# Reading a minibinder's interface with a Cutaneotrichosporon ABM domain-containing protein

The starting design is a 76-residue minibinder that lays its second helix along a helical face of its target, an ABM domain-containing protein from Cutaneotrichosporon. Its loops and third helix reach the target's strands, and several of its acidic side chains pair with target arginines and lysines.

Target sequence: MSFYVIASMRAVSAQAADELAVLFTACREHAEKHEPGTLQYQPVRDMQDPLKFKVFEQYAGPEAVAAHTKTDVYRALGRAGKTLFEGGSKGITIERFQAVDAKGKL

Starting design: MEKYNNMSLEQMLVAILTGGKKFVEDITEEEEKEVDKLEDLLMPLYAELIEEDMKGKNITNEDIFEKLKEKYEEMQ

A model of the two together, with the target as the first chain:
């Protein structure tokens, strides 16, 4: 059963945000082309605060998360985060969600 | 401390592997390979916990981390 993730983070500067946008785009493109279990991977920027990012993610199942996190592009983003993310990896928030069904099914 | 409350699976595995001394951004390529092996080892438990959370059991990221860590320590 698929589930959803929202990752939230903040760039340390406008220049860091631009560098992160490149890395996020690489992760999105890799997921689209090579990660069949990563059903959605959409990095976004806040329209009023250009340092604020979220990534909207959907995984086919828990094993798809492992496949995603083993990718070179994901690991490169993680390493870059040391200098580009406010607070490094400690500044990242990860939340899990399941779909809401209008028929009340869980 | 809430440092594990919102961690990704990879960050949890790095913390488990390194005794909490390193974060994802601090590990070497050799340590990445060890993280991959640990992930494969603990994936069945991680999957079980995600499925339990989906059933409404309120499994937090901290709960997941503690269960994964406990499982790893049993295997040492």
């Amino acid at each position: 059963m698929s589930f959803y993730v929202i990752a939230s983070m903040r760039a340390v500067s406008a220049q860091a945000a631009d560098e992160l946008a490149v890395l996020f785009t690489a992760c999105r493109e890799h997921a689209e082309k090579h990660e069949p279990g990563t059903l959605q991977y959409q990095p976004v920027r806040d329209m009023q605060d250009p340092l604020k990012f979220k990534v909207f993610e959907q995984y086919a199942g828990p094993e798809a998360v492992a496949a995603h996190t083993k990718t070179d592009v994901y690991r490169a983003l993680g390493r870059a985060g040391k200098t580009l993310f406010e607070g490094g990896s400690k500044g990242i928030t990860i939340e899990r969600f399941q779909a809401v069904d209008a028929k009340g099914k869980l | 401390m809430e440092k594990y409350n919102n961690m990704s699976l990879e960050q949890m595995l790095v913390a488990i592997l390194t005794g909490g001394k390193k974060f994802v951004e601090d590990i070497t390529e050799e340590e990445e390979k060890e993280v991959d092996k640990l992930e494969d080892l603990l994936m069945p438990l991680y999957a079980e916990l995600i499925e339990e959370d989906m059933k409404g059991k309120n499994i937090t990221n901290e709960d997941i981390f503690e269960k994964l860590k406990e499982k790893y320590e049993e295997m040492q």

Every structure and effect described here is computed, and none comes from measurement. Each variant is made from, and compared with, the working design, meaning the best so far. Residues belong to the binder unless marked as the target's.

## The rim and the middle of helix 2

Is F23→Y beneficial, detrimental or neutral?

Result: Neutral, by prediction. Loop residue F23 rests against target K90. The tyrosine cannot be placed reliably, so its contacts are unknown, and the working design stays as it is.

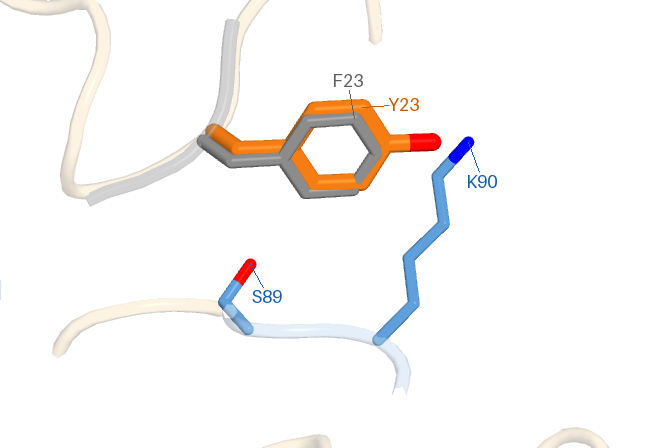
F23→Y near target S89 and K90, with the old side chain gray, the new one orange and target residues blue. Each close-up shows one of several predicted models, with close polar atoms joined by dashes; some don't hold up in repeat predictions, and the text doesn't count them.

Is N61→G worth synthesizing for tighter binding?

Result: No, it is predicted to bind worse. In helix 3, N61 hydrogen-bonds to target R96 and the backbone of target I94. Glycine has no side chain to offer and can loosen a helix, though the variant's uncertain pose leaves the cause open.

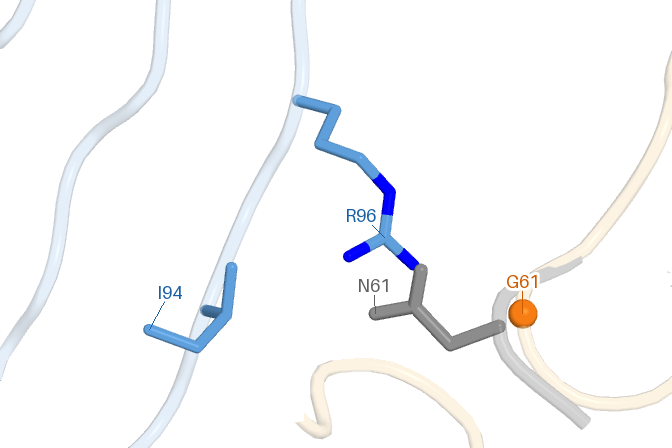
N61→G beside target I94 and R96.

Does E39→D improve binding?

Result: No, it is a predicted regression. From helix 2, E39 lies against target A66 and hydrogen-bonds to target T69. The shorter aspartate may cover this patch poorly, but there is no dependable structure to check.

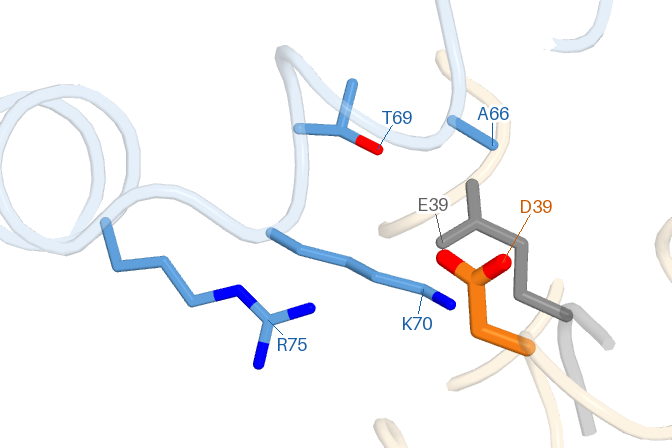
E39→D with target A66, T69, K70 and R75.

Does binding rise after D53→S?

Result: No, predicted binding stays flat. Helix 2 loses its salt bridge to target R96, serine only grazes target Q98, and the backbone hydrogen bond from I59 to target R96 disappears. These links seem dispensable here, but with no gain, D53 stays.

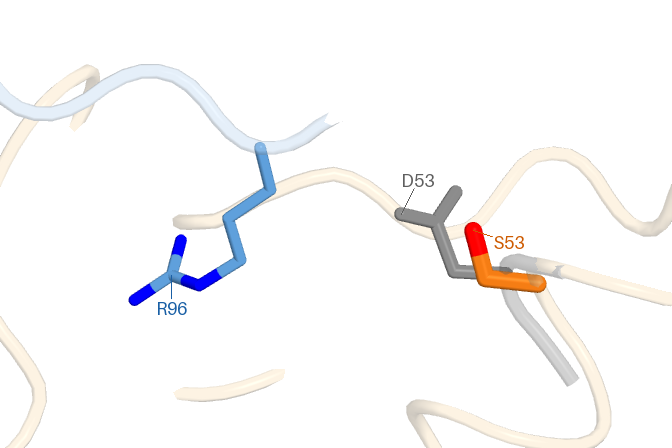
D53→S beside target R96.

How does E39→L compare with the working design?

Result: It is predicted to outperform it by a wide margin, and is carried forward. Leucine gives up the hydrogen bond to target T69 and nestles against target A66, T69 and K70, while E10 loses its hydrogen bond to target Y74. The patch's methyl groups and lysine stem probably suit a medium-sized hydrocarbon better than a charge.

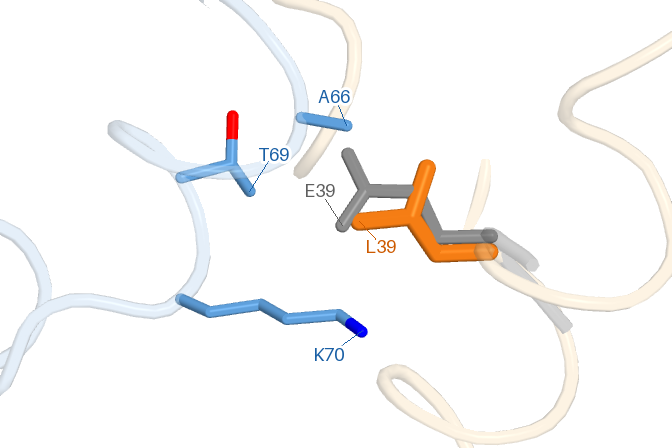
E39→L among target A66, T69 and K70.

## Helix 1 and the target's basic residues

Does E10→D bind more or less avidly than the working design?

Result: About equally, as modelled. In helix 1, E10 touches target T69, Y74 and R75, forming a salt bridge with the arginine. Aspartate instead leans on target Y74 and hydrogen-bonds to it, apparently an even trade. It is not kept.

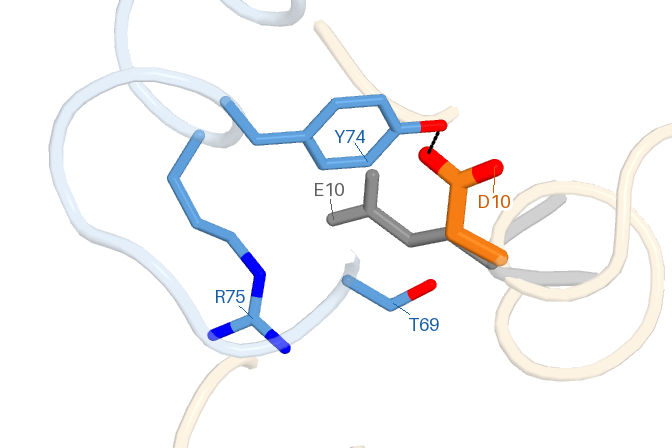
E10→D with target T69, Y74 and R75.

Which label fits D53→T: beneficial, detrimental or neutral?

Result: Detrimental, by prediction. Like serine, threonine merely brushes target Q98, and both the salt bridge and I59's hydrogen bond to target R96 go. E10 also stops packing against target R75. That extra loss, or threonine's poor fit in helices, might explain the difference from serine.

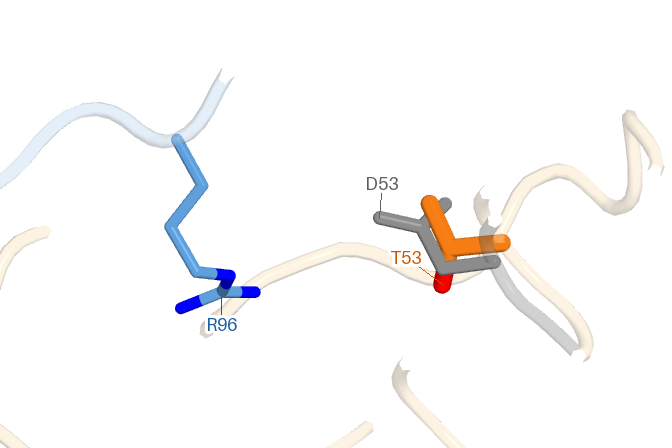
D53→T beside target R96.

If tighter binding is the goal, is E25→Q/Y46→W worth making?

Result: No, it is expected to bind far worse. Loop residue Q25 keeps glutamate's hydrogen bonds to target S89 and bonds to the backbone of target K82, but no longer packs against target R79 or S89. In helix 2, W46 retains target P62 and loses target V65. Hydrogen bonds from Q11 to target S89 and I59 to target R96 also vanish. Lost charge, added bulk or both could be responsible.

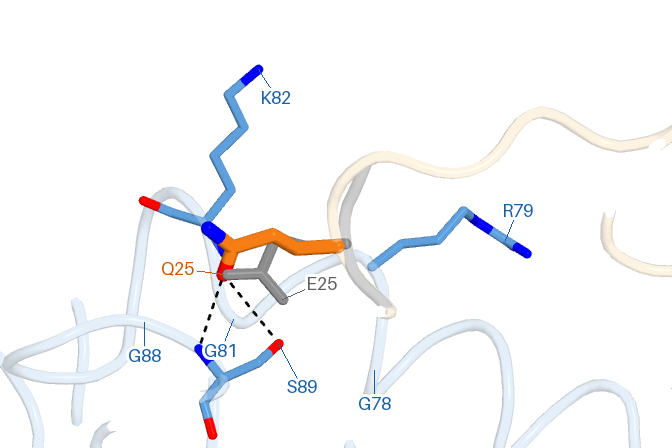
E25→Q with target R79, K82, S89 and their neighbors.

Is V35→R an improvement?

Result: No, modelled binding regresses. V35, in helix 2, scarcely reaches target R75. Arginine puts a like charge beside it, and E10 loses its packing and salt bridge there. Repulsion is the likely cause.

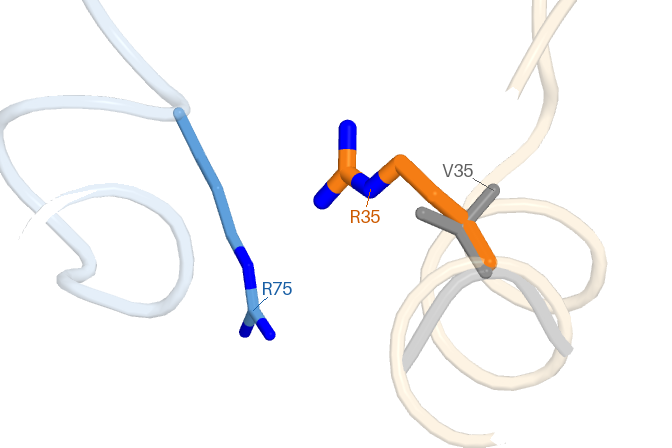
V35→R beside target R75.

Does binding increase with N6→Q/L39→Q?

Result: No, it is predicted to fall sharply. Loop residue N6 touches target T93 and hydrogen-bonds to the backbone of target I92 and I94, while L39 covers target A66, T69 and K70. Neither glutamine can be placed with confidence. A polar residue at 39 plausibly undoes leucine's benefit, but the mutations' effects cannot be separated.

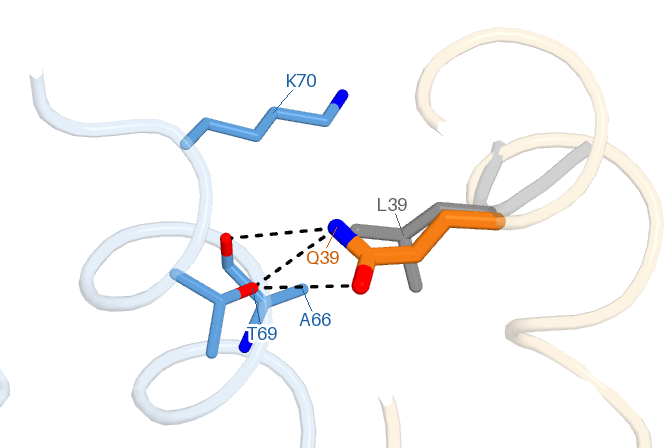
L39→Q among target A66, T69 and K70.

How does E10→F/F23→Y fare against the working design?

Result: It is predicted to outperform it, and both mutations are kept. F10 sacrifices the salt bridge but still lies against target T69, Y74 and R75, and Y23 stays on target K90. E32 gains a salt bridge to target R75, N6 settles against target I94, and Q11 shifts its hydrogen bond to the backbone of target S89. Since F23→Y alone was neutral earlier, the ring at 10 is the likelier contributor, though it is never tested alone.

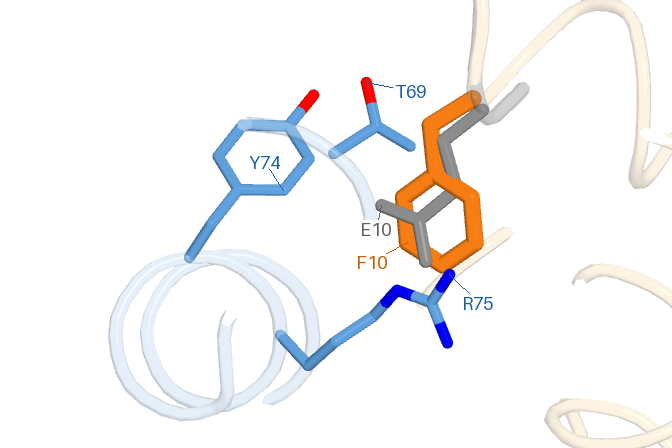
E10→F with target T69, Y74 and R75.

Is E25→M a more or less avid binder?

Result: Less avid, as computed. Methionine still touches target R79, K82 and S89, but loses target G81 and the hydrogen bonds to target S89. A new salt bridge from D26 to target K82 apparently fails to compensate. Glutamate's combination of charge and hydrogen bonding seems to suit this site.

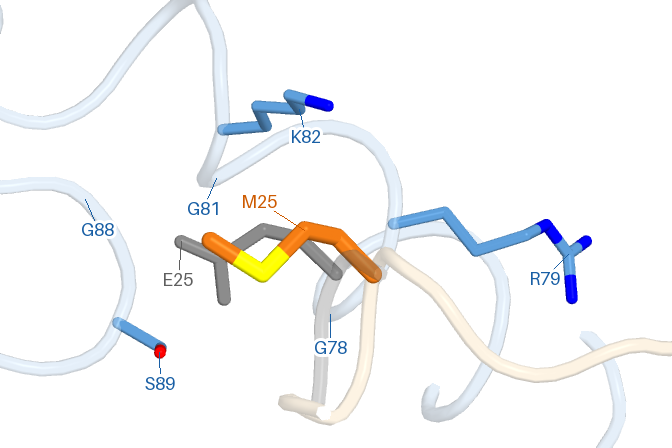
E25→M with target R79, G81, K82, S89 and their neighbors.

## Along helix 2 and out to the strands

Is E32→W helpful, harmful or neutral?

Result: Very harmful, by prediction. Tryptophan lies against target R75 and R79 but cannot replace glutamate's salt bridges to them. E29 picks up target R79 and E25 reaches target G88, yet N6, F10 and E25 lose packing against target I94, R75 and R79, respectively. Both charge and bulk probably matter.

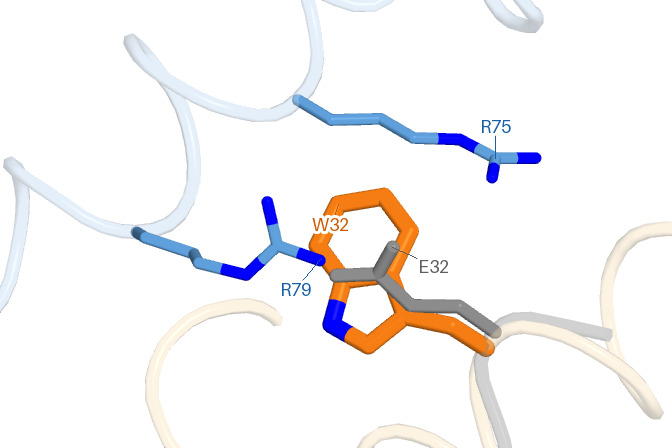
E32→W beside target R75 and R79.

Does M43→F merit synthesis for tighter binding?

Result: Yes, it is predicted to bind better, and it joins the working design. Phenylalanine keeps methionine's contacts with target P62 and E63 and extends to target A66. Its flat ring probably covers this helical surface more fully.

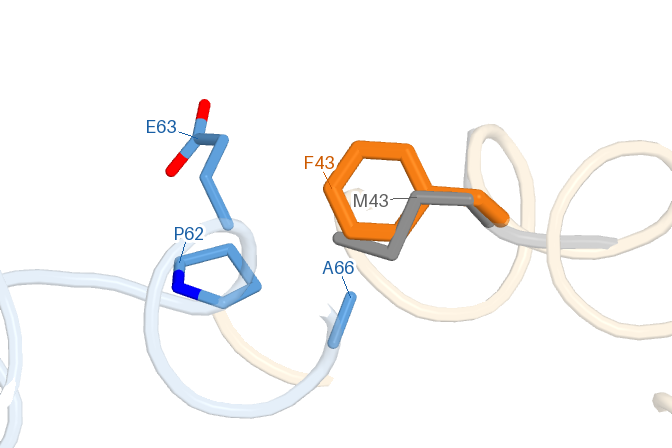
M43→F with target P62, E63 and A66.

Does L39→F represent an improvement?

Result: No, it is a large predicted regression. The ring touches target A66 and K70 but loses target T69. L9 leaves target V65, and N6 loses a hydrogen bond to the backbone of target I94, although N61 gains one there and V24 meets target G78. Phenylalanine may be too bulky, shifting the binder's seating.

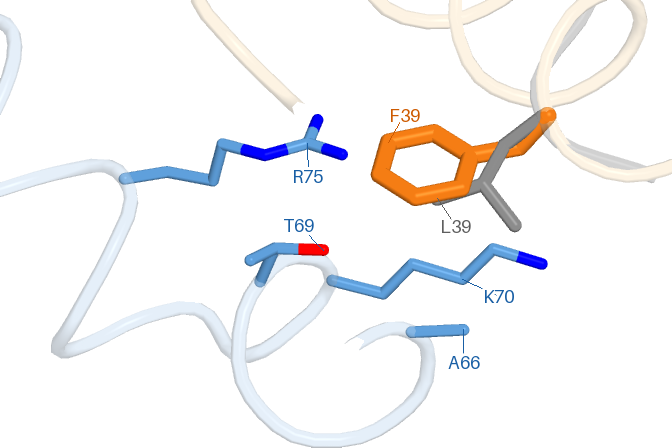
L39→F with target A66, T69, K70 and R75.

Does binding strengthen after E32→D/F43→N?

Result: No, computed binding drops steeply. D32 preserves the salt bridges to target R75 and R79 but no longer packs against the former. N43 reaches only target A66, losing target P62 and E63. N6 loosens its hold on target I94 while gaining target T93, and L9 leaves target V65. Lost nonpolar coverage is a plausible cause, but neither mutation is isolated.

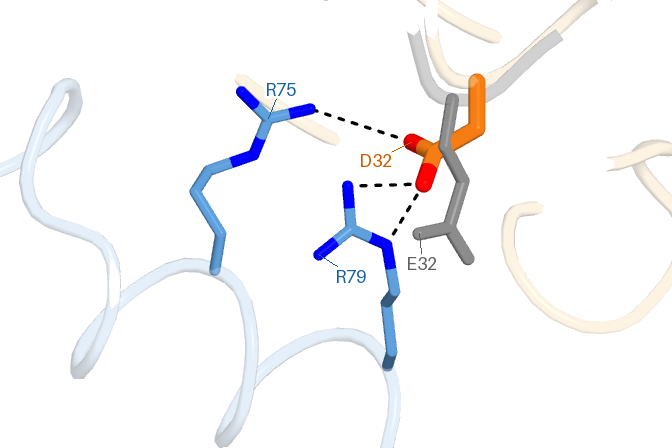
E32→D beside target R75 and R79, with the old binder laid onto the new pose.

How does N61→E measure up to the working design?

Result: It is expected to match it, so N61 stays. Glutamate replaces the hydrogen bond to target R96 with packing and a salt bridge. Given glycine's earlier result, a polar partner for this arginine seems useful, whether charged or not.

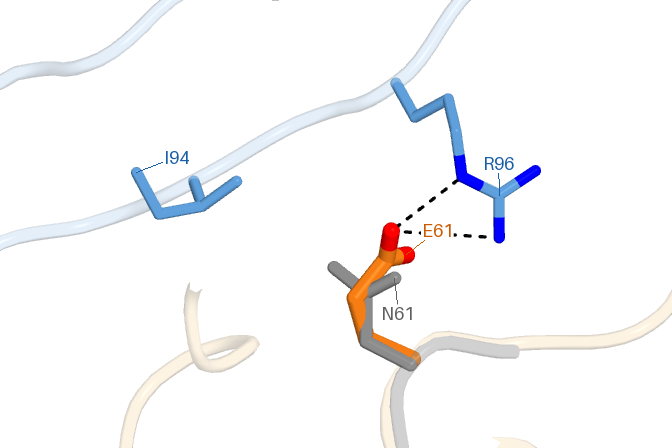
N61→E beside target I94 and R96.

Does E2→Q/F43→W bind more or less avidly?

Result: Far less avidly, by prediction. Loop residue E2 forms a salt bridge with target K90, whereas Q2 finds no lasting contact. W43 touches target E63 but loses target P62 and A66, and L9 leaves target V65. Tryptophan may be oversized, though the lost charge could also contribute.

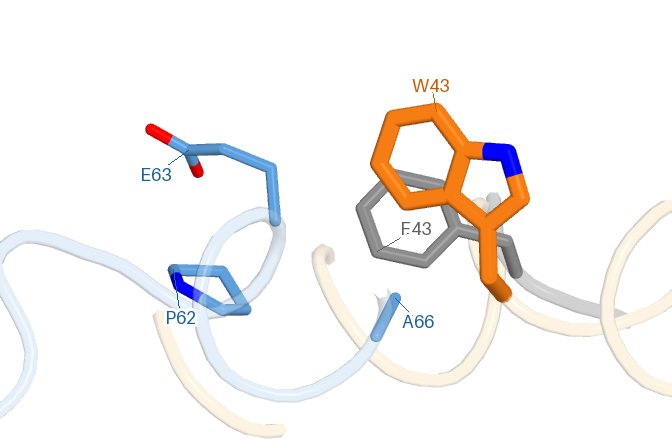
F43→W with target P62, E63 and A66.

## The whole interface

The best design overall carries E10→F/F23→Y/E39→L/M43→F. It is predicted to bind far better than the start, and its interface is modelled with confidence.

Final design: MEKYNNMSLFQMLVAILTGGKKYVEDITEEEEKEVDKLLDLLFPLYAELIEEDMKGKNITNEDIFEKLKEKYEEMQ

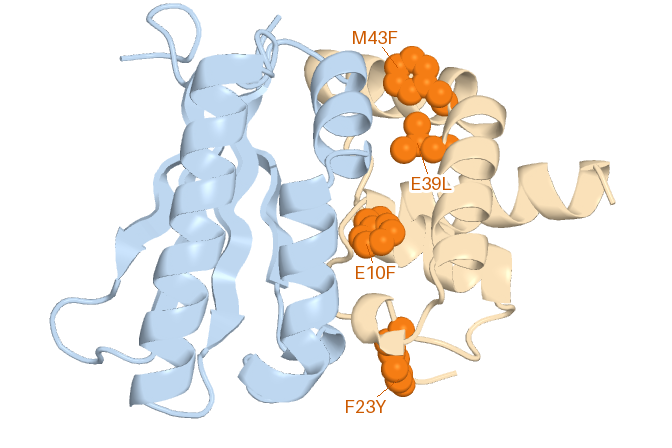
The final complex, with the target pale blue, the binder pale orange and side chains that differ from the start as orange spheres.

The predictions favor well-fitted nonpolar side chains on the target's helical face. Leucine at 39, against target A66, T69 and K70, gives the clearest gain. Phenylalanine suits position 43, over target P62, E63 and A66, and probably position 10, beside target Y74.

Around that center, they favor keeping polar partners: glutamate at 32 for target R75 and R79, glutamate at 25 for target S89, and asparagine or glutamate at 61 for target R96. E2, N6 and Y46 also make contact, but their individual importance is untested. Position 23 accepts phenylalanine or tyrosine, and 53 appears to tolerate serine.

The predictions argue against positive charge at 35 near target R75, acidic residues or phenylalanine at 39, methionine at 25, threonine at 53 and glycine at 61. Extra bulk also calls for caution, since tryptophan is predicted to bind far worse at 32, as are the paired variants that place it at 43 or 46.